# Shaping a minibinder against a LuxR family regulator

The starting design is a helical minibinder of 74 residues that rests its first and third helices against a LuxR family transcriptional regulator from Nitratireductor. All structures here are computed, so every effect on binding is a prediction rather than a measurement.

Target sequence: MLERILLNVARWRETSSAEKLKVIKEASSNEEAIHLLRGLYEIKHVTVRLAAAPLGLFDIPYIRTTYAAEWIAHQLTRGYIGGDQVVVHGFTTERPFFWSDLERTRIWNLIMRDAMQRGVGPEGFSIPIHDRLGRRSLISLNTFMSPEDWKRYISTIAKELLEIAWVLHENAIRESGVEEVVRLGPREIECLQWVARGKDAGDIAEILEISEHTVRYYLKSAREKLNSRTLPHAVSKAIAYRVIR

Starting binder: MSFTRLVFGSFFKIQKRALSNEAKDTSDAAAKKAEKAMEELQKELSKKDTPLTKLYKLDEKFNDALVDVYEAAE

This is the structural model for those sequences.
């Protein structure tokens, strides 16, 4: 069976970008959304990674992918992530990039040889998302097209792909369970910023011309939103996620 | 510590584990070279102020040595 439903091919050609975006936004999860994205476009595989850096330790706790589980397991066993220039570059840049534009290394060539043996195309396009709260996603699109054909194709859909990438990022945030942490109010931010500068609640109350009770309320609310038991932990998270400076 | 340095540190831990597993099945020469490159990178990652350009070069050296290990195991 074709990976795409032949029944829908003609409809895809006539479907507007707004209609495709709506279909993807209405998906119940990123698991559904990435399969829809693959089906609505000429894309072999879609992978969404959401990074985290709790307490200064980088991790990728969230992955949704159309790749076979066997390929993912093989990558983990071989430790390919450290030599995977798509992942390394993708979490250290803010610009979308074609995989063909990356420097070819011996480790990358080895990874791609293994990948192609497992039905993974050698080319792709990756869109890093870096939001205002410092959270980072990487959306990677895989293809068997030549680099020239792929660049031409991506250029025709680049604008809507960026919009789709933001939808996938927001879904990843929600699915990972961090959504509540990222909605600090202006007063909560101000209070945490003063705590980071070594001020206590009494100091902050004087600075902001509000009651100490009100300051403690904002700090408690901020700690709860950051899922933190202590103010030092809340400040550390807020700095790590760039909610405060 | 920059986000880039955190990325290198995290990925290094995964690669270190993979090397330990693969070294059991490779020649002593390839495994020793990779372990030496690993130790050099680990030493610089533990410092606060190693320039990113140096970390990129050490990372490249380590990854090249890993390829030698993987190819020797074939």
């Amino acid at each position: 069976m074709l990976e795409r439903i032949l029944l829908n091919v003609a409809r895809w050609r006539e479907t507007s970008s707004a209609e495709k975006l709506k279909v993807i936004k209405e998906a119940s999860s990123n698991e559904e959304a990435i399969h829809l994205l693959r089906g609505l476009y000429e894309i072999k595989h879609v992978t969404v990674r959401l990074a985290a850096a709790p307490l200064g330790l980088f991790d990728i706790p969230y992955i949704r992918t159309t790749y076979a589980a066997e390929w993912i397991a093989h990558q983990l066993t071989r430790g390919y992530i450290g030599g995977d220039q798509v992942v390394v570059h993708g979490f250290t840049t803010e610009r979308p990039f074609f995989w063909s534009d990356l420097e070819r290394t011996r480790i990358w060539n080895l990874i791609m040889r293994d990948a192609m043996q497992r039905g993974v195309g050698p080319e792709g396009f990756s869109i890093p998302i870096h939001d205002r709260l410092g959270r980072r996603s990487l959306i990677s699109l895989n293809t068997f097209m030549s680099p020239e054909d792929w660049k031409r194709y991506i250029s025709t859909i680049a604008k809507e792909l960026l919009e789709i990438a933001w939808v996938l990022h927001e879904n990843a945030i929600r699915e990972s369970g961090v959504e509540e942490v990222v909605r600090l109010g202006p007063r909560e931010i101000e209070c945490l910023q003063w705590v980071a500068r070594g001020k206590d609640a009494g100091d902050i109350a004087e600075i902001l011309e509000i009651s100490e009770h009100t300051v403690r309320y904002y700090l408690k609310s901020a700690r709860e939103k950051l899922n933190s038991r202590t103010l030092p932990h809340a400040v550390s998270k807020a700095i790590a996620y760039r909610v405060i400076r | 510590m920059s986000f880039t340095r955190l990325v290198f540190g995290s990925f290094f831990k995964i690669q270190k584990r993979a090397l330990s597993n693969e070294a059991k099945d490779t020649s002593d020469a390839a495994a020793k070279k990779a372990e030496k490159a690993m130790e050099e990178l680990q030493k610089e990652l533990s410092k606060k102020d190693t320039p990113l350009t140096k970390l990129y070069k050490l990372d490249e050296k380590f990854n090249d040595a890993l390829v030698d290990v993987y190819e020797a195991a074939e």

On binder helix 1, Phe3 lies against target Phe58, Phe91 and Arg136, while Phe11 covers a largely nonpolar target patch that includes Ile81, Val87 and Val88. On helix 3, Asp68 and Glu71 form salt bridges with target Arg106, and Tyr70 hydrogen bonds to the backbone of target Arg78.

## The surface around target Arg78

The variant K13S/D59K/N63R/Y70F is predicted to be severely damaging. Binder Lys13 and Asp59 contribute little contact beforehand, but Asn63 touches target Ile107, and Y70F removes the hydroxyl that can bond to target Arg78. No reliable placement of the binder emerges, so the harm cannot be traced to one replacement.

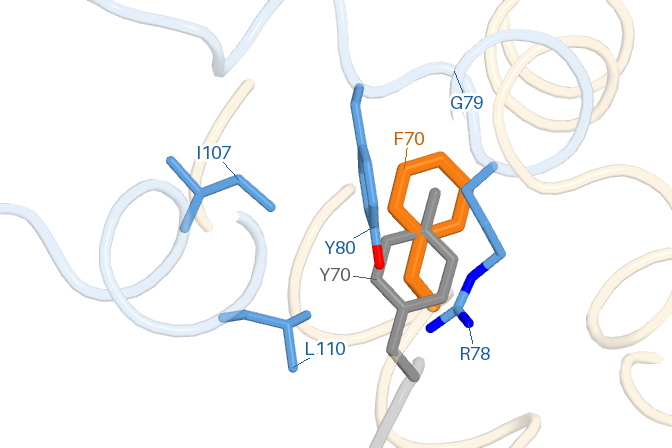
Y70F is overlaid on the earlier pose near target Arg78, Tyr80 and Leu110, with the old side chain gray, the new one orange and target residues blue. The close-ups each come from a single predicted structure, whose polar contacts are dashed; only those that persist from model to model count as bonds in the text.

With E22F, on helix 1, computed binding goes up. The glutamate only grazes target Arg78, whereas phenylalanine rests against both Thr77 and Arg78. An arginine offers a hydrocarbon stem and a flat charged head, either of which may suit an aromatic ring. Binder Lys13 also gains a salt bridge to target Asp59. E22F is carried forward.

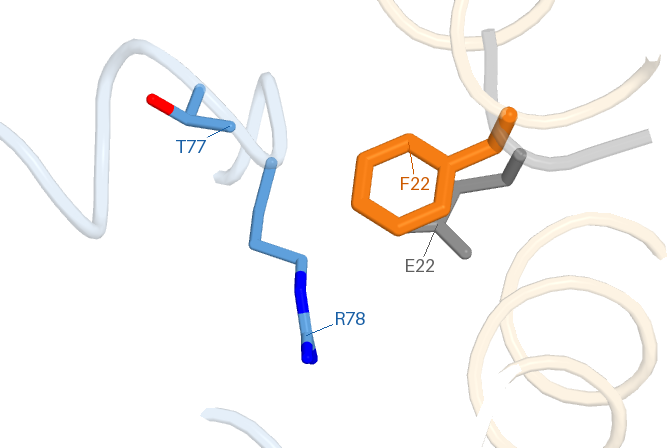
E22F is shown beside target Thr77 and Arg78.

## Aromatic contacts along both helices

Under F3H/F11W/F22M/D68E, the modelled interface deteriorates sharply. The variant alters the helix 1 rings that meet target Phe91, Ile81 and Arg78, and lengthens an acid paired with target Arg106. Tryptophan may be too bulky for position 11, but the binder's placement is too uncertain to tell.

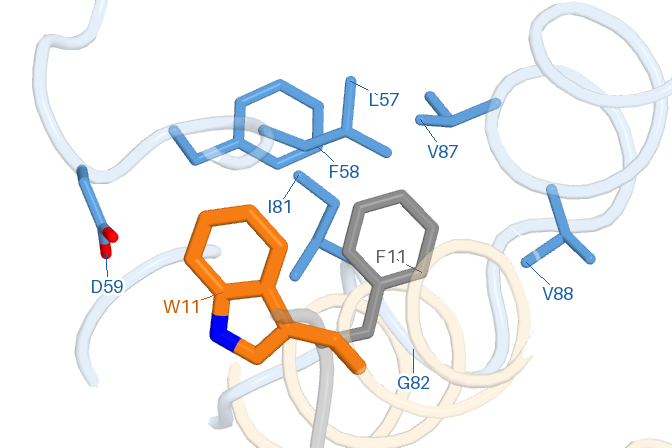
F11W is overlaid on the earlier pose among target Phe58, Ile81, Val87 and Val88.

K13A/F22L/Y70E/E74A sends computed binding far down. In the best design so far, binder Lys13 and Glu74 pair with target Asp59 and Arg113, while Phe22 and Tyr70 both touch target Arg78. Losing these charges and rings together plausibly explains why no dependable pose remains.

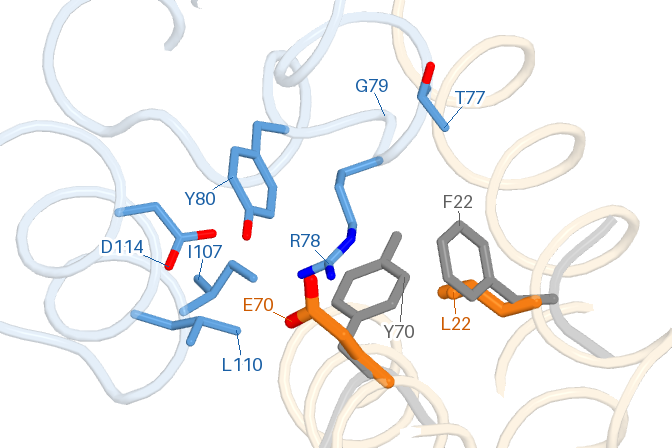
Y70E and F22L are overlaid on the earlier pose near target Thr77, Arg78, Tyr80 and Leu110.

V7F, on helix 1, is predicted to be damaging. Valine only brushes target Leu57 and Phe91, and the new ring presses against Phe58 and Phe91. Meanwhile, binder Phe3 and Ser10 lose target Leu57, and Phe3 picks up Phe58. The ring may crowd a helix face already carrying Phe3 and Phe11. Extra contact at one position need not help the whole, and valine stays.

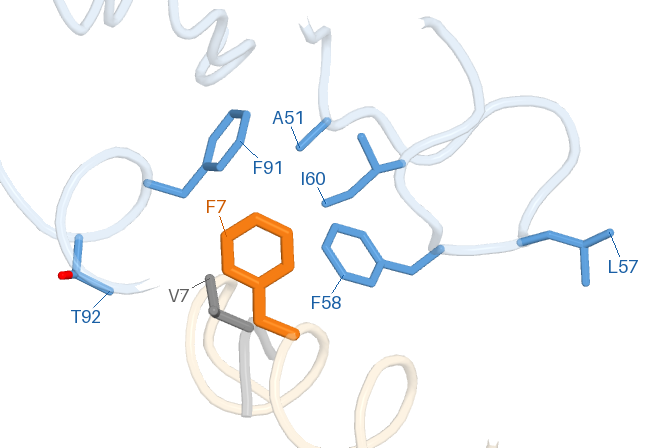
V7F is shown with target Leu57, Phe58 and Phe91.

For T4N/F22S/Y56H/N63V, computed binding goes down steeply. Beforehand, binder Thr4 and, marginally, Tyr56 touch target Thr92, and Asn63 meets target Ile107. Serine at position 22 is probably too small to reproduce the ring's packing, but without a trustworthy pose the individual effects stay unknown.

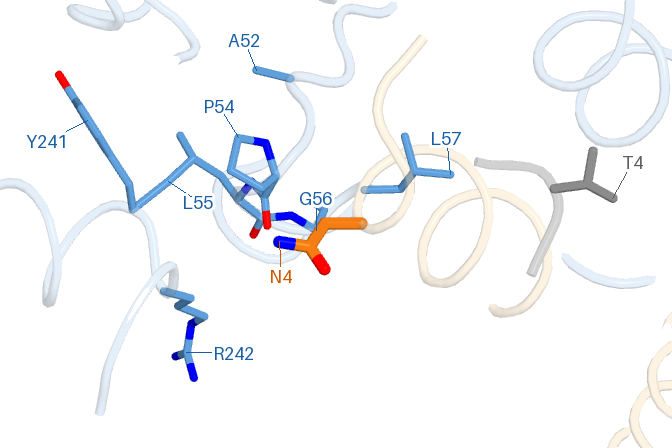
T4N is overlaid on the earlier pose near target Pro54, Leu55, Gly56 and Leu57.

F11W/K13A/Q15E/D64S is predicted to be strongly damaging. It enlarges binder Phe11, removes the charge paired with target Asp59, and puts an acid where Gln15 meets target Gly82. It also changes Asp64, which shares a backbone hydrogen bond with target Arg106. The new contacts cannot be established, and tryptophan is again only one suspect among several.

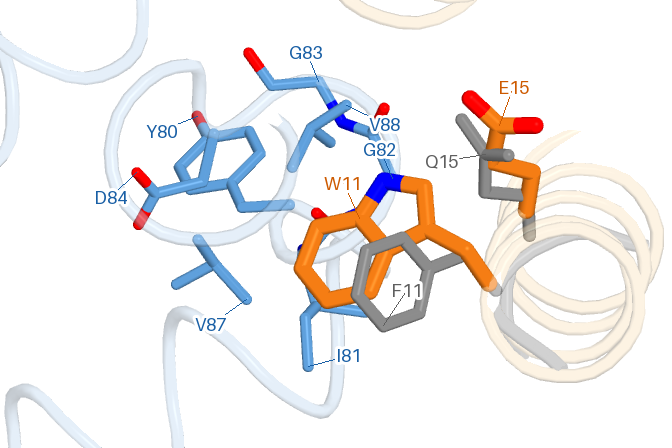
F11W and Q15E are overlaid on the earlier pose beside target Ile81, Gly82 and Asp84.

With Y70V alone, the modelled interface deteriorates greatly. This helix 3 tyrosine lies against target Arg78, Tyr80 and Leu110 and bonds to the Arg78 backbone. Valine has neither the reach nor the hydroxyl, and it leaves the binder without a convincing placement. Tyr70 therefore looks like an anchor, although the roles of ring and hydroxyl are not separated.

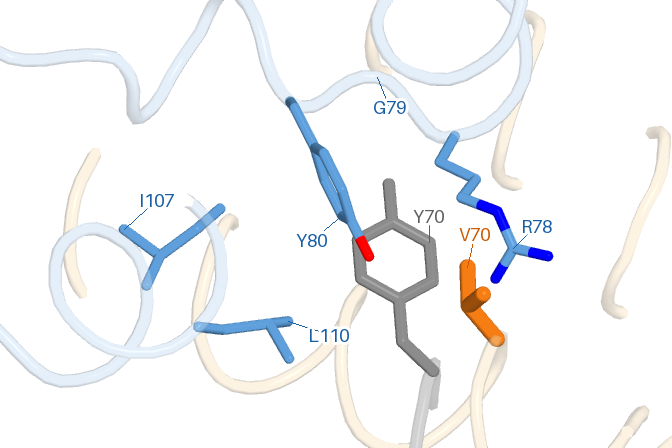
Y70V is shown with target Arg78, Tyr80 and Leu110.

S10N/F11M/A18F/V67R takes computed binding a long way down. It changes binder Ser10 and Phe11 where they meet target Phe58, adds bulk beside target Arg78, and introduces a positive charge where Val67 touches target Arg106, Ile107 and Leu110. Crowding and repulsion are reasonable guesses, with no reliable pose to confirm them.

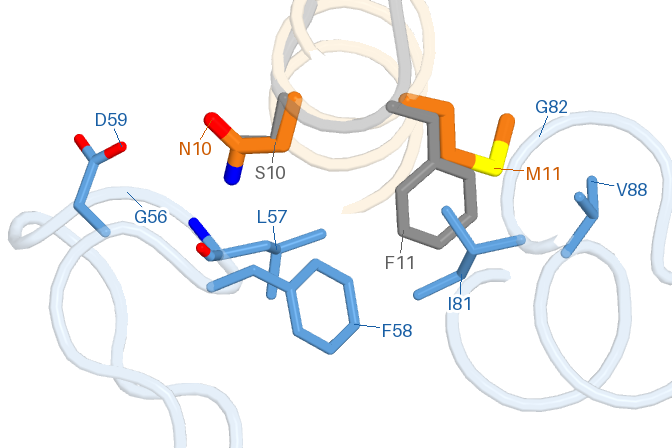
F11M and S10N are overlaid on the earlier pose near target Leu57, Phe58 and Ile81.

## The beginning of helix 1

F3Y is predicted to be advantageous. Tyrosine keeps the ring's contacts with target Phe91 and Arg136 and exchanges Leu57 for Ala53 and Phe58. Elsewhere, binder Phe11 gains target Ile60, while Lys13 loses its salt bridge. No hydrogen bond appears for the new hydroxyl, so adjusted packing is the likelier explanation. Tyr3 joins Phe22 in the best design so far.

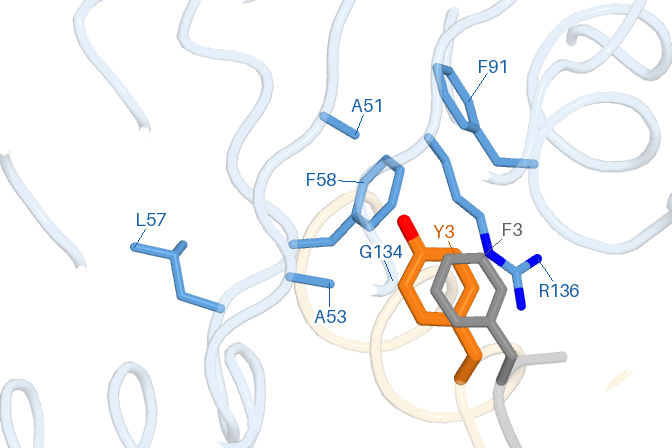
F3Y is shown among target Ala53, Phe58, Phe91 and Arg136.

With Y3F/L6G/I14Q/D59N, the modelled interface improves. The restored Phe3 touches target Ala51 in place of Ala53, Gly6 gives up leucine's contact with target Gly56, and Gln14 meets target Ile81 as isoleucine does. On helix 3, Asn59 turns a glancing contact into a hydrogen bond to the backbone of target Gly82. Binder Tyr56 also bonds to target Thr92, although Phe11 and Tyr70 lose some packing.

An amide can donate a hydrogen bond where a carboxylate cannot, which may help at position 59, but no replacement is isolated here. All four are carried forward.

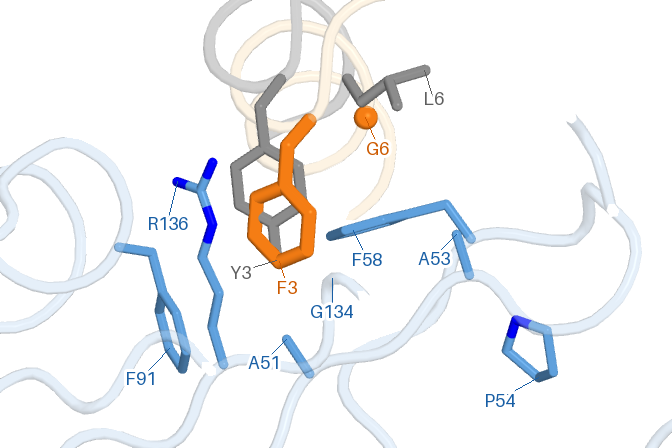
Y3F and L6G are shown near target Ala51, Phe58, Phe91 and Arg136.

## Binder position 22 and the polar contacts

F22R is predicted to be highly damaging. The ring's packing against target Thr77 and Arg78 disappears, arginine finds no lasting partner, and the binder adopts a different pose. Since the starting design docks with glutamate here, repulsion from target Arg78 may add to the cost of losing the ring.

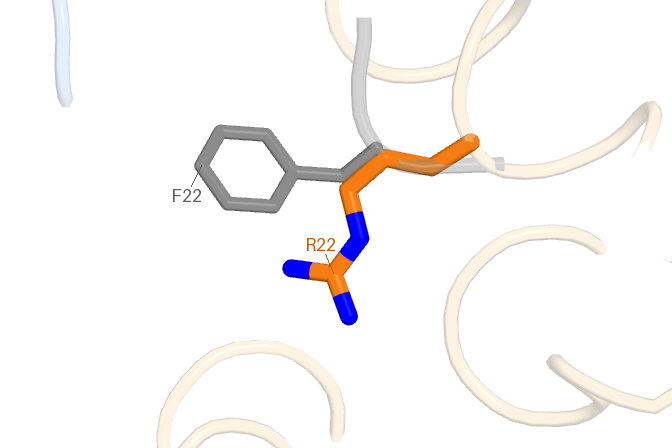
F22R is shown with the old binder overlaid on the new pose and no target residue near enough to draw.

After V7A/Q15N/D64G/E74L, computed binding goes down heavily. The variant shortens binder side chains that touch target Phe58, Phe91 and Gly82, and replaces a loop glutamate that only skims target Arg78. Glycine might also loosen helix 3 beside target Arg106, though the resulting pose is too doubtful to interpret.

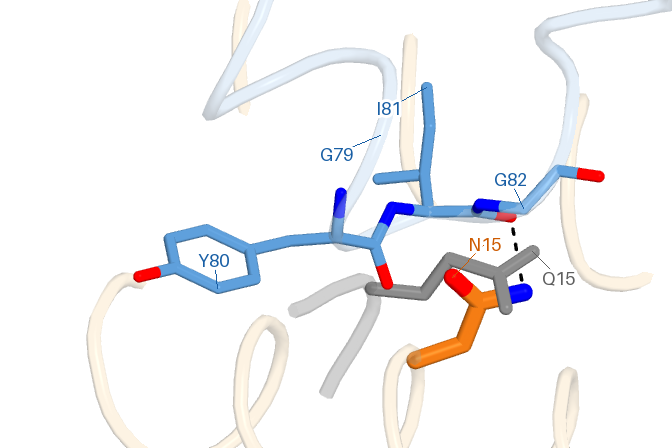
Q15N is shown beside target Ile81 and Gly82.

F22L/E60D/D64N/E71H makes the modelled interface deteriorate markedly. Binder Leu22 scarcely reaches target Thr77 and loses Arg78, while His71 gives up the salt bridge to target Arg106. Asn64 preserves the backbone hydrogen bond, Asp60 loses only faint contacts, and Tyr70 regains target Leu110. The losses at positions 22 and 71 seem the likeliest causes.

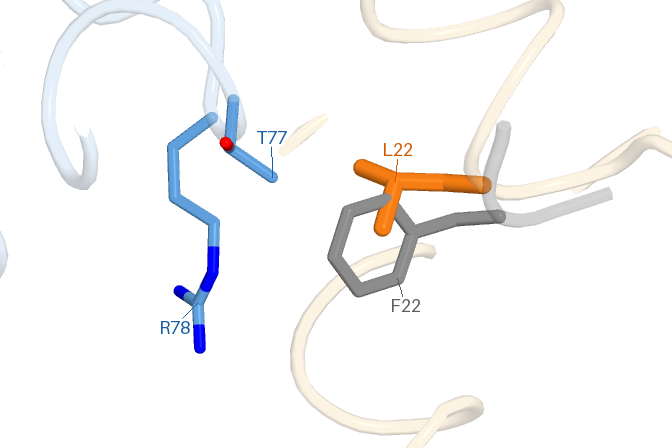
F22L is shown beside target Thr77 and Arg78.

## The hydrophobic patch and the binder's periphery

With V7F/S10Y/F11A/T53K, computed binding goes up. Binder position 7 keeps target Phe58 and trades Phe91 for Ile81, Val87 and Val88, the surface largely vacated as Phe11 shrinks to alanine. Tyr10 extends serine's contacts with target Phe58 and Ile60 to Asp59 and Ile81. Position 53 has no stable contact before or after, and binder Tyr56 loses its bond to target Thr92.

Recall that V7F alone, in an earlier background, is predicted to be damaging. Positions 7 and 11 lie about one helical turn apart, so Ala11 probably makes room for the new ring, although Tyr10 may also contribute. All four replacements are kept.

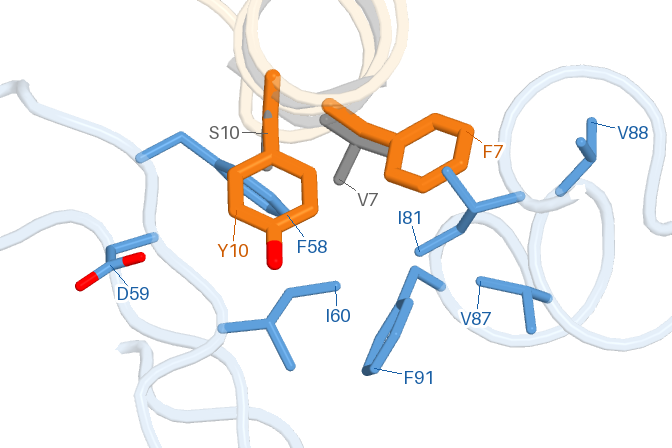
V7F and S10Y are shown among target Phe58, Ile60, Ile81, Val87 and Val88.

T26V is predicted to be tolerated, with essentially no change. Neither side chain holds a contact with the target from this binder loop, which fits the neutral outcome. Thr26 is retained.

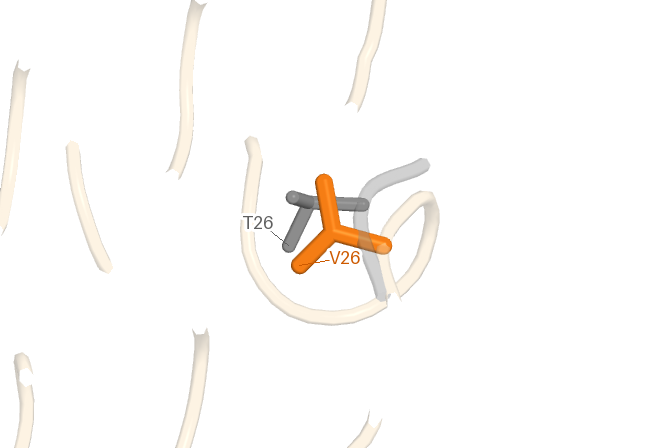
T26V is shown with no target residue near enough to draw.

## The whole interface

The best design overall: MSFTRGFFGYAFKQQKRALSNFAKDTSDAAAKKAEKAMEELQKELSKKDTPLKKLYKLNEKFNDALVDVYEAAE

It carries L6G/V7F/S10Y/F11A/I14Q/E22F/T53K/D59N. Its interface is modelled with confidence and is predicted to be far better than the starting one.

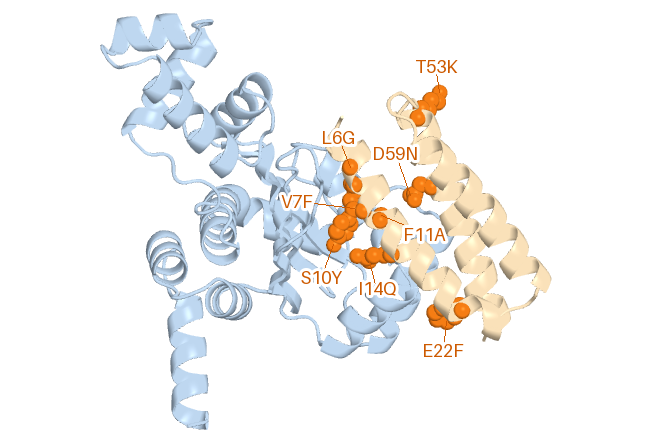
The final complex shows the target in pale blue, the binder in pale orange and the side chains that differ from the start as orange spheres.

The predictions favor an aromatic face on binder helix 1. Position 3 suits phenylalanine or tyrosine against target Phe91 and Arg136. Phe7 and Tyr10, accompanied by a small residue at 11, cover the patch around target Phe58 and Ile81, and Phe22 rests on target Arg78.

On helix 3, they favor Tyr70 for its packing and its bond to the backbone of target Arg78. The final model also supports, less directly, amides at binder positions 59 and 63 facing target Gly82, a compact nonpolar residue at 67, and acids at 68, 71 and loop position 74 facing target Arg106 and Arg113.

They disfavor arginine at binder position 22, a short side chain such as valine at 70, large rings at both 7 and 11, and giving up several established contacts without supplying others in their place.